Antibody design against a helical patch of Cas2

The surface this antibody covers on the bacterial CRISPR-associated endoribonuclease Cas2 is a helix rich in lysine and arginine, together with neighboring loops and a strand. Beside the positive charges lie a proline and a cluster of aromatic side chains.

Target sequence: MGERRWYLVSYDVRDPKRWRKVYERVKGNAERVQFSVFRMYCTKTDLEQLRFDLAKLMTSEDDLLVIHLCPGCARRVVDTSTKTSWDEERKRIEIL

Starting antibody Fv: VH: QVQLQESGPGLVKPSETLSLTCTVSGFLYEEDLLHWVRQAPGKGLEWLGVINLMELTQYNTPFTSRLTISVDTSKNQFSLKLSSVTAADTAVYYCARETVLYEYHWGQGTLVTVSS VL: EIVLTQSPDFQSVTPKEKVTITCRASQSVGTNLHWYQQKPDQSPKLLIKHASELLSGIPSRFSGSGSGTDFTLTINSLEAEDAATYYCQQLDDDEDTFGQGTKLEIK

Structure prediction before any mutation:
Amino acid sequence: MGERRWYLVSYDVRDPKRWRKVYERVKGNAERVQFSVFRMYCTKTDLEQLRFDLAKLMTSEDDLLVIHLCPGCARRVVDTSTKTSWDEERKRIEIL
Amino acid sequence: QVQLQESGPGLVKPSETLSLTCTVSGFLYEEDLLHWVRQAPGKGLEWLGVINLMELTQYNTPFTSRLTISVDTSKNQFSLKLSSVTAADTAVYYCARETVLYEYHWGQGTLVTVSS
Amino acid sequence: EIVLTQSPDFQSVTPKEKVTITCRASQSVGTNLHWYQQKPDQSPKLLIKHASELLSGIPSRFSGSGSGTDFTLTINSLEAEDAATYYCQQLDDDEDTFGQGTKLEIK
């Protein structure tokens, strides 16, 4: 079994239709923090699958940012938008 | 129920800017797409462009130099401005909301006539 | 840019007959194609999404088929209220496109 970690996933997509396709794919795997910014509690394998899926949707004008957060760093995140802390384990399919 | 209503002047002079506003009653989601479509008398539907709540836009290519679409989330409105109009821009203008299910919800349309 | 070409442009049809309208895309759109009905002085009404998914409340005499570049809207046993203009719409790329329309009249 792969070890689960918090990842922050952020995208900058320059077309509104493509933005929605990326949004729908990310929302199915992650929890929204704010516009175009998500958190994902998952294995590296799950994250790489998401990155592969997004690469098929995104173009060279779009950007994807993924940040791996260690547990101590995740606990220090200031987040006013979600009702749960970043220091708890979450099912990878939990959606807000 | 979500309802869309177009508003603006029905008569615009050539070379001036056509300006329309669509008011949405009901909640707009971040994943919604907000479209403008027009139909010249006796002609087919012509897609003009789209905006979302993050103000990302895409325009139909022939219109990119003349068309601006904007959104005001505080008023639940989005707007169209088409500059340098001619008689060819006379049409019924529709606003529409496309949901996450890829379904359009249409306004009733408003006729804009470009005439001296 | 993706161009949608509908056929025919106009058709006069006897009630209760089967009507077939085609839409051809200049490049593949997968199943990202919708069909609309528009009656005079009304907004367009979505009939079929994603080539073949009939919307709730739309009579079962309407059906759609196709994928890629060739699509068909079928009306089995045409009724008088089906007199309208029908449009296909693609949603595959960054820009939306409508076909030029097919006007159906009842004899």

Every structure and binding effect described here is computed, not measured. Numbering runs sequentially along each chain. Antibody residues are marked heavy or light, and all others belong to the target. Each candidate is built on the current lead, the best design so far.

1. Heavy Met54Leu changes a CDR-H2 residue that rests against target Trp19 and Phe35. Predicted target engagement is comparable to that of the current lead, so the edit is not kept. Leucine touches the same two rings, which suggests that either hydrophobic side chain can cover them.

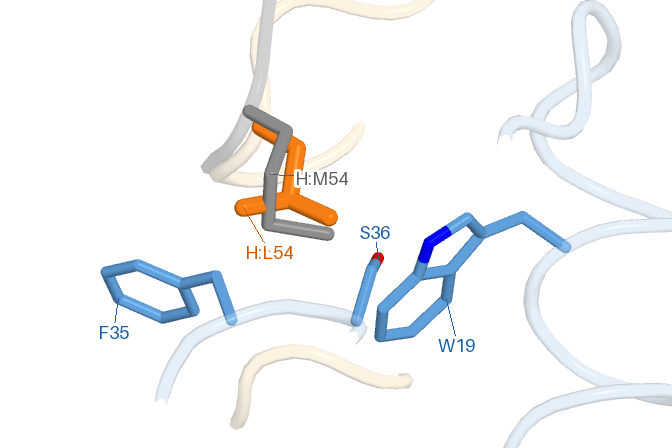
Heavy Met54Leu beside target Trp19, Phe35 and Ser36, with the old side chain gray, the new one orange and target residues blue. Each close-up shows one of several predicted models, with close polar atoms joined by dashes; the discussion ignores those that don't recur across predictions.

2. Heavy Leu33Gln replaces a CDR-H1 leucine lying against target Pro16, Lys17 and Arg20. When it is introduced, predicted binding weakens, and leucine stays. The candidate cannot be placed reliably on the target, so its contacts are unknown. A polar amide may be a poor match for the proline ring and the hydrocarbon stems of lysine and arginine.

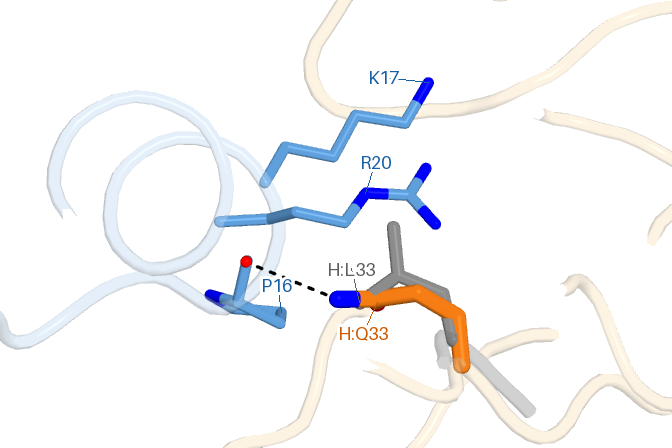
Heavy Leu33Gln with target Pro16, Lys17 and Arg20.

3. Heavy Glu30Asp shortens a CDR-H1 acid that touches target Trp19 and Phe35, hydrogen-bonds to Tyr23 and forms a salt bridge with Arg32. The computed verdict is neutral, and the edit is set aside. Aspartate loses Tyr23 but keeps the salt bridge and the other two rings, which may be sufficient.

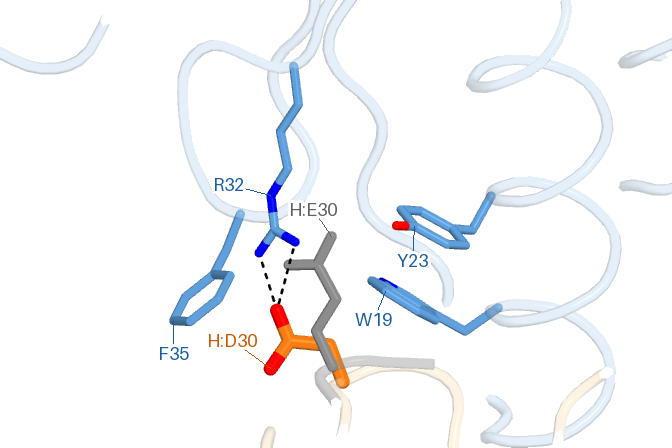
Heavy Glu30Asp with target Trp19, Tyr23, Arg32 and Phe35.

4. Heavy Val100Ala trims a CDR-H3 side chain that sits against target Glu24. Predicted engagement improves, and this candidate becomes the current lead. Alanine only grazes Arg20 and Glu24, so added contact does not explain the gain. Withdrawing a hydrophobic group from beside a carboxylate may help.

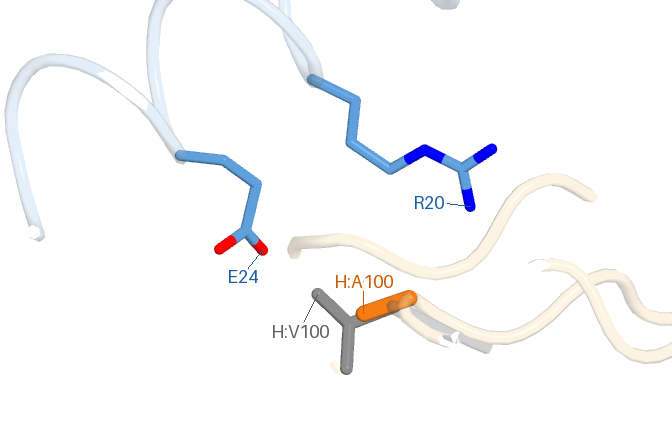
Heavy Val100Ala with target Arg20 and Glu24.

5. This candidate combines heavy Met54Leu + heavy Gln58Thr + heavy Tyr102Glu + light Leu91Ile. Beforehand, the methionine covers target Trp19 and Phe35, and the glutamine hydrogen-bonds to Asp15 and touches Pro16. The tyrosine brushes Arg20, and the leucine makes a backbone hydrogen bond to Lys17. With these edits, modelled binding improves, and all four are carried forward. Heavy Leu54 still covers both rings, heavy Thr58 and light Ile91 preserve the hydrogen bonds, and heavy Glu102 has no lasting contact. Elsewhere, heavy Glu31 gains a salt bridge to target Lys27. No single edit can be credited.

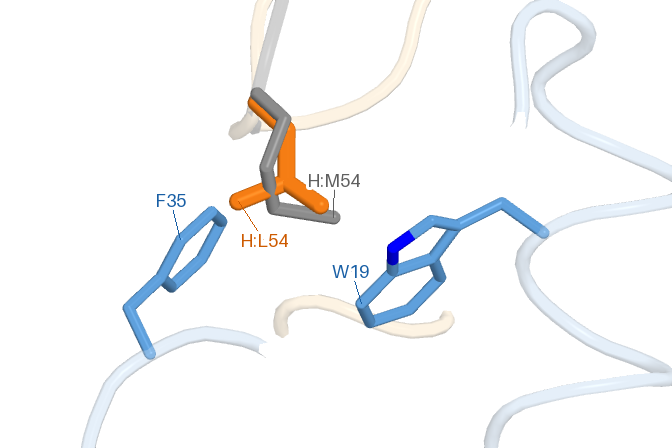
Heavy Met54Leu with target Trp19 and Phe35.

6. Light Glu95Arg reverses the charge of a CDR-L3 residue with no consistent target contact. The edit is predicted to be neutral and is not kept. Arginine finds no stable partner either, which probably explains why either charge is tolerated.

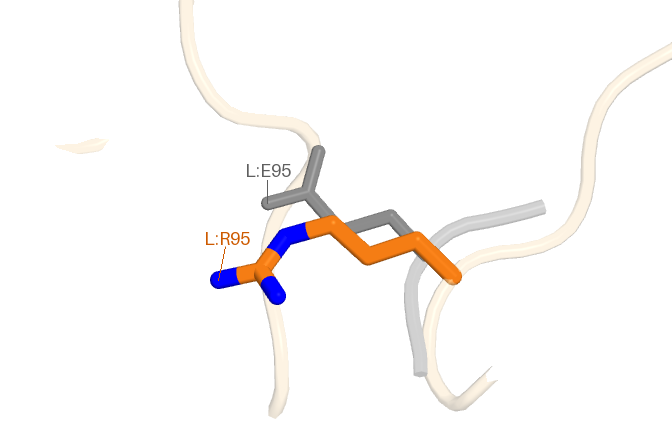
Light Glu95Arg, with no target residue near enough to draw.

7. Heavy Leu54Asp puts an acid where leucine meets target Trp19 and Phe35. Predicted engagement falls below that of the current lead, which stands. Aspartate keeps Phe35 but loses Trp19. Since methionine and leucine both serve here, the aromatic patch likely prefers a nonpolar side chain long enough to span it.

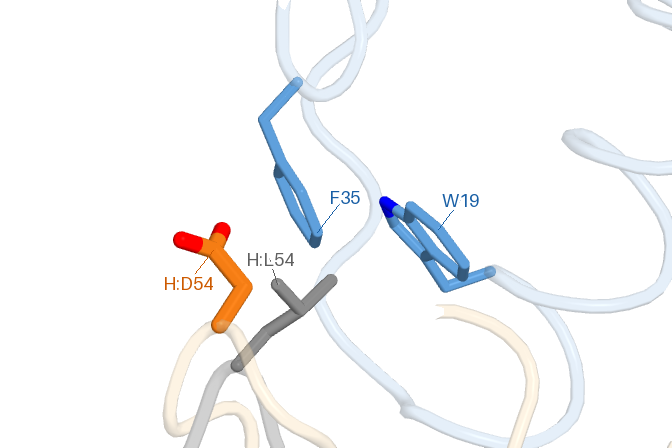
Heavy Leu54Asp with target Trp19 and Phe35.

8. Heavy Thr58Ala alters the CDR-H2 threonine that hydrogen-bonds to target Asp15. When alanine is introduced, computed binding weakens, so threonine remains. Alanine touches Pro16, but its methyl group cannot donate a hydrogen bond. Losing the link to Asp15, which both glutamine and threonine make, is the likely cost.

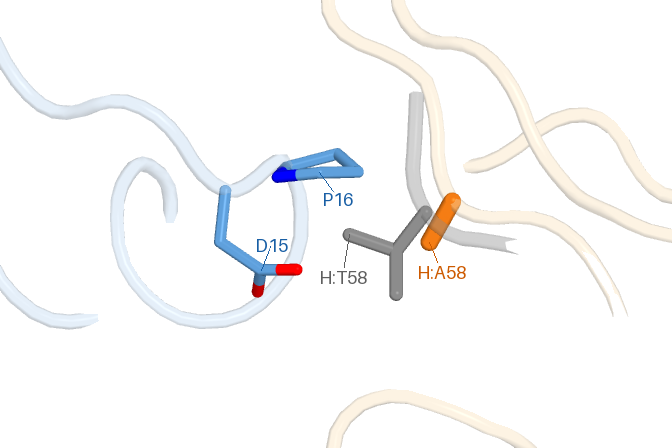
Heavy Thr58Ala with target Asp15 and Pro16.

9. Heavy Thr57Leu changes a CDR-H2 residue that only skims target Arg14 and Pro16. The predicted verdict is neutral, and the current lead is unchanged. Leucine makes the same glancing contacts, suggesting a position too peripheral for extra hydrophobic surface to matter.

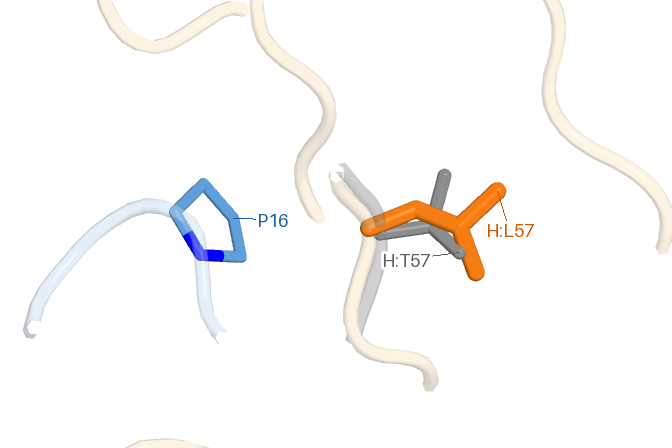
Heavy Thr57Leu with target Pro16.

10. The edits here are heavy Glu30Ile + heavy Glu31Gly + heavy Leu33Tyr + heavy Thr58Arg. The glutamates pair with target Arg32 and Lys27 respectively, the leucine touches Pro16 and Arg20, and the threonine bonds to Asp15. Predicted engagement is greatly reduced, and none of the edits is kept. No trustworthy pose emerges. Removing two acids from a basic surface and adding two bulky side chains could both hurt, but their effects cannot be separated.

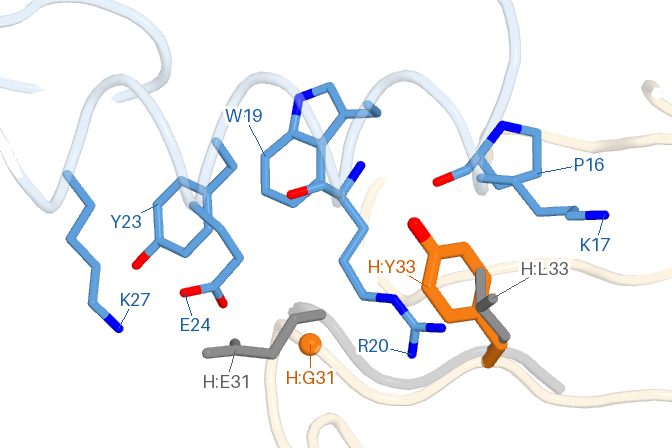
Heavy Glu31Gly + heavy Leu33Tyr, laid onto the current lead's pose, near target Pro16, Arg20, Tyr23 and Lys27.

11. This candidate carries heavy Leu33Ile + heavy Thr99Asn + heavy Ala100Tyr + light Asp96Thr. In the current lead, the leucine meets target Pro16 and Arg20, and the threonine makes a backbone hydrogen bond to Arg20. The alanine grazes Arg20 and Glu24, and the aspartate pairs with Lys17. Together the edits weaken predicted binding severely and are discarded. The new contacts cannot be assigned with confidence. Crowding by tyrosine and loss of the Lys17 salt bridge are plausible causes, though neither is isolated.

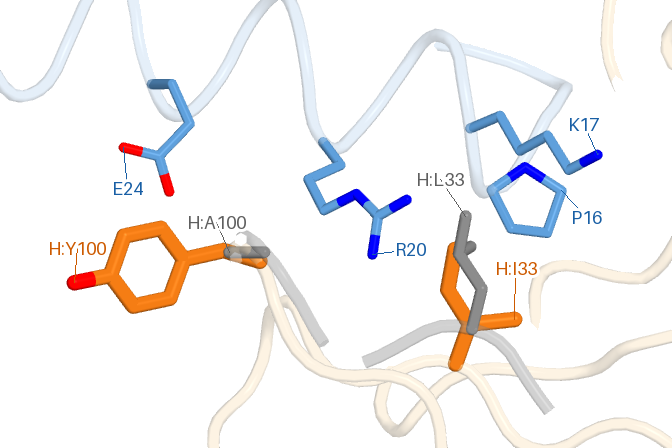
Heavy Leu33Ile + heavy Ala100Tyr with target Pro16, Lys17, Arg20 and Glu24.

12. Light Asp93Ala removes the charge of a CDR-L3 residue that makes a backbone hydrogen bond to target Lys17. The computed effect is neutral, and aspartate stays. Alanine makes the same bond, so the carboxylate appears dispensable.

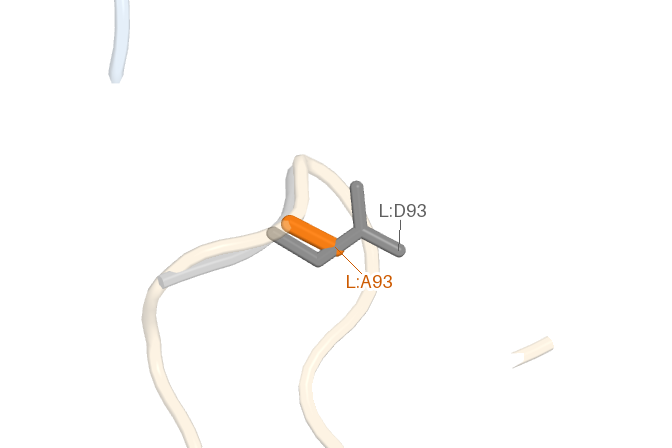
Light Asp93Ala, with no target residue close enough to show.

13. Here the combination is heavy Leu33Gln + heavy Leu56Val + heavy Thr58Trp + light Asp93His. Heavy Leu33 contacts target Pro16 and Arg20, and heavy Leu56 contacts Pro16 and Trp19. The threonine bonds to Asp15, and the aspartate has its backbone bond to Lys17. The set is predicted to be strongly destabilizing for binding and is dropped. There is no dependable pose to interpret. Heavy Leu33Gln is unfavorable alone and probably contributes, while the CDR-H2 edits may further disturb the fit around target Pro16.

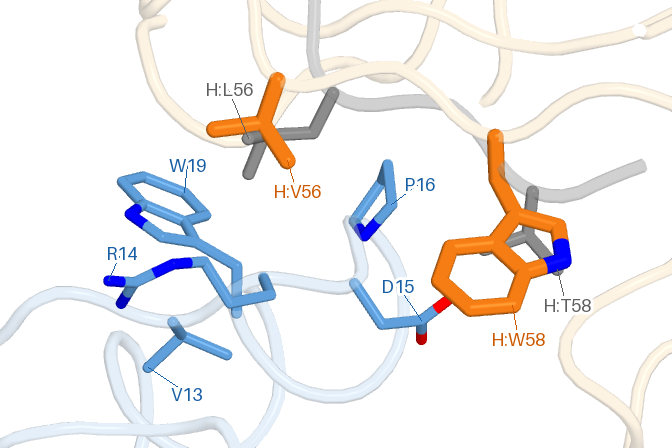
Heavy Leu56Val + heavy Thr58Trp with target Val13, Arg14, Asp15, Pro16 and Trp19.

14. Heavy Glu98Trp replaces a CDR-H3 acid that forms a salt bridge with target Arg20. Modelled engagement is reduced, and the edit is not adopted. Tryptophan makes a backbone hydrogen bond to Arg20, which apparently does not make up for the missing charge pair.

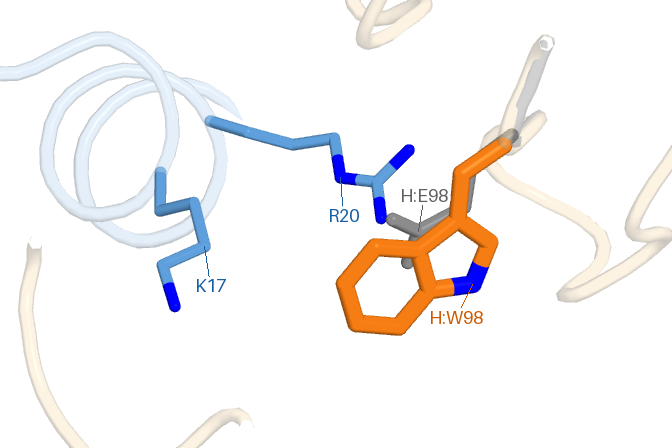
Heavy Glu98Trp with target Lys17 and Arg20.

15. Heavy Glu98Asp shortens that same partner of target Arg20 by one carbon. When it is introduced, predicted binding improves, and the candidate becomes the current lead. Aspartate makes both the salt bridge and a backbone hydrogen bond to Arg20, while heavy Glu30 regains its hydrogen bond to target Tyr23. The shorter acid may let the loops settle better against the helix. The bridge from heavy Glu31 to target Lys27 disappears, suggesting that it is not essential.

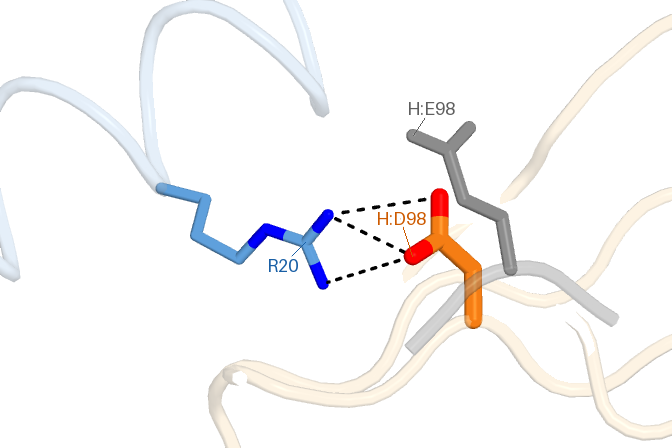
Heavy Glu98Asp with target Arg20.

16. This candidate joins heavy Thr58Ser + heavy Asp98Glu + heavy Glu102Tyr + light Asp94Glu. The threonine bonds to target Asp15 and touches Pro16, heavy Asp98 holds Arg20, and heavy Glu102 barely reaches that arginine. Light Asp94 pairs with target Arg18 while lying against Asp15. The predicted verdict is destabilizing for binding, so the current lead stands. Serine loses the Asp15 bond, heavy Glu98 keeps only the salt bridge, and tyrosine just brushes Arg20. Light Glu94 retains Arg18 but sits near two target acids, Asp15 and Glu61. Lost hydrogen bonds and added repulsion may share responsibility.

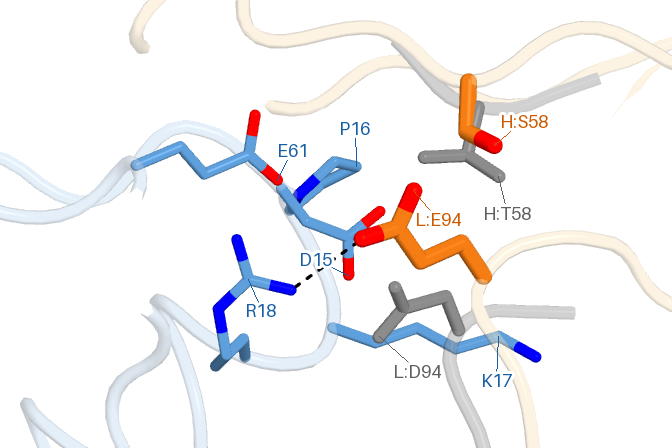
Light Asp94Glu + heavy Thr58Ser with target Asp15, Pro16, Lys17, Arg18 and Glu61.

The best design overall is candidate 15, carrying heavy Met54Leu + heavy Gln58Thr + heavy Glu98Asp + heavy Val100Ala + heavy Tyr102Glu + light Leu91Ile. Its predicted binding is far better than that of the start, with moderate confidence in the modelled interface.

Final sequence: VH: QVQLQESGPGLVKPSETLSLTCTVSGFLYEEDLLHWVRQAPGKGLEWLGVINLLELTTYNTPFTSRLTISVDTSKNQFSLKLSSVTAADTAVYYCARDTALEEYHWGQGTLVTVSS VL: EIVLTQSPDFQSVTPKEKVTITCRASQSVGTNLHWYQQKPDQSPKLLIKHASELLSGIPSRFSGSGSGTDFTLTINSLEAEDAATYYCQQIDDDEDTFGQGTKLEIK

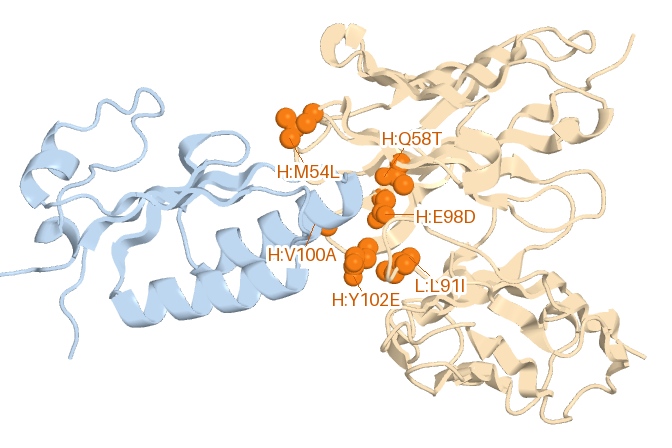
The whole final complex, with the target pale blue, the antibody pale orange and side chains that differ from the start as orange spheres.

Against this target, the predictions favor acids placed to meet the basic side chains: heavy Asp98 at Arg20, glutamate or aspartate at heavy 30 for Arg32, and light Asp94 and light Asp96 at Arg18 and Lys17. They also favor hydrophobic cover for target Pro16, Trp19 and Phe35, supplied by heavy Leu33, heavy Leu56 and leucine or methionine at heavy 54. The roles of heavy 56, light 94 and light 96 rest mainly on modelled contacts, since none is edited alone. Heavy 58 does best with a side chain that hydrogen-bonds to target Asp15, and heavy 100 with a small one. The predictions disfavor polar replacements at heavy 33 or heavy 54, loss of the bond to Asp15, and a bulky neutral residue in place of the acid facing Arg20.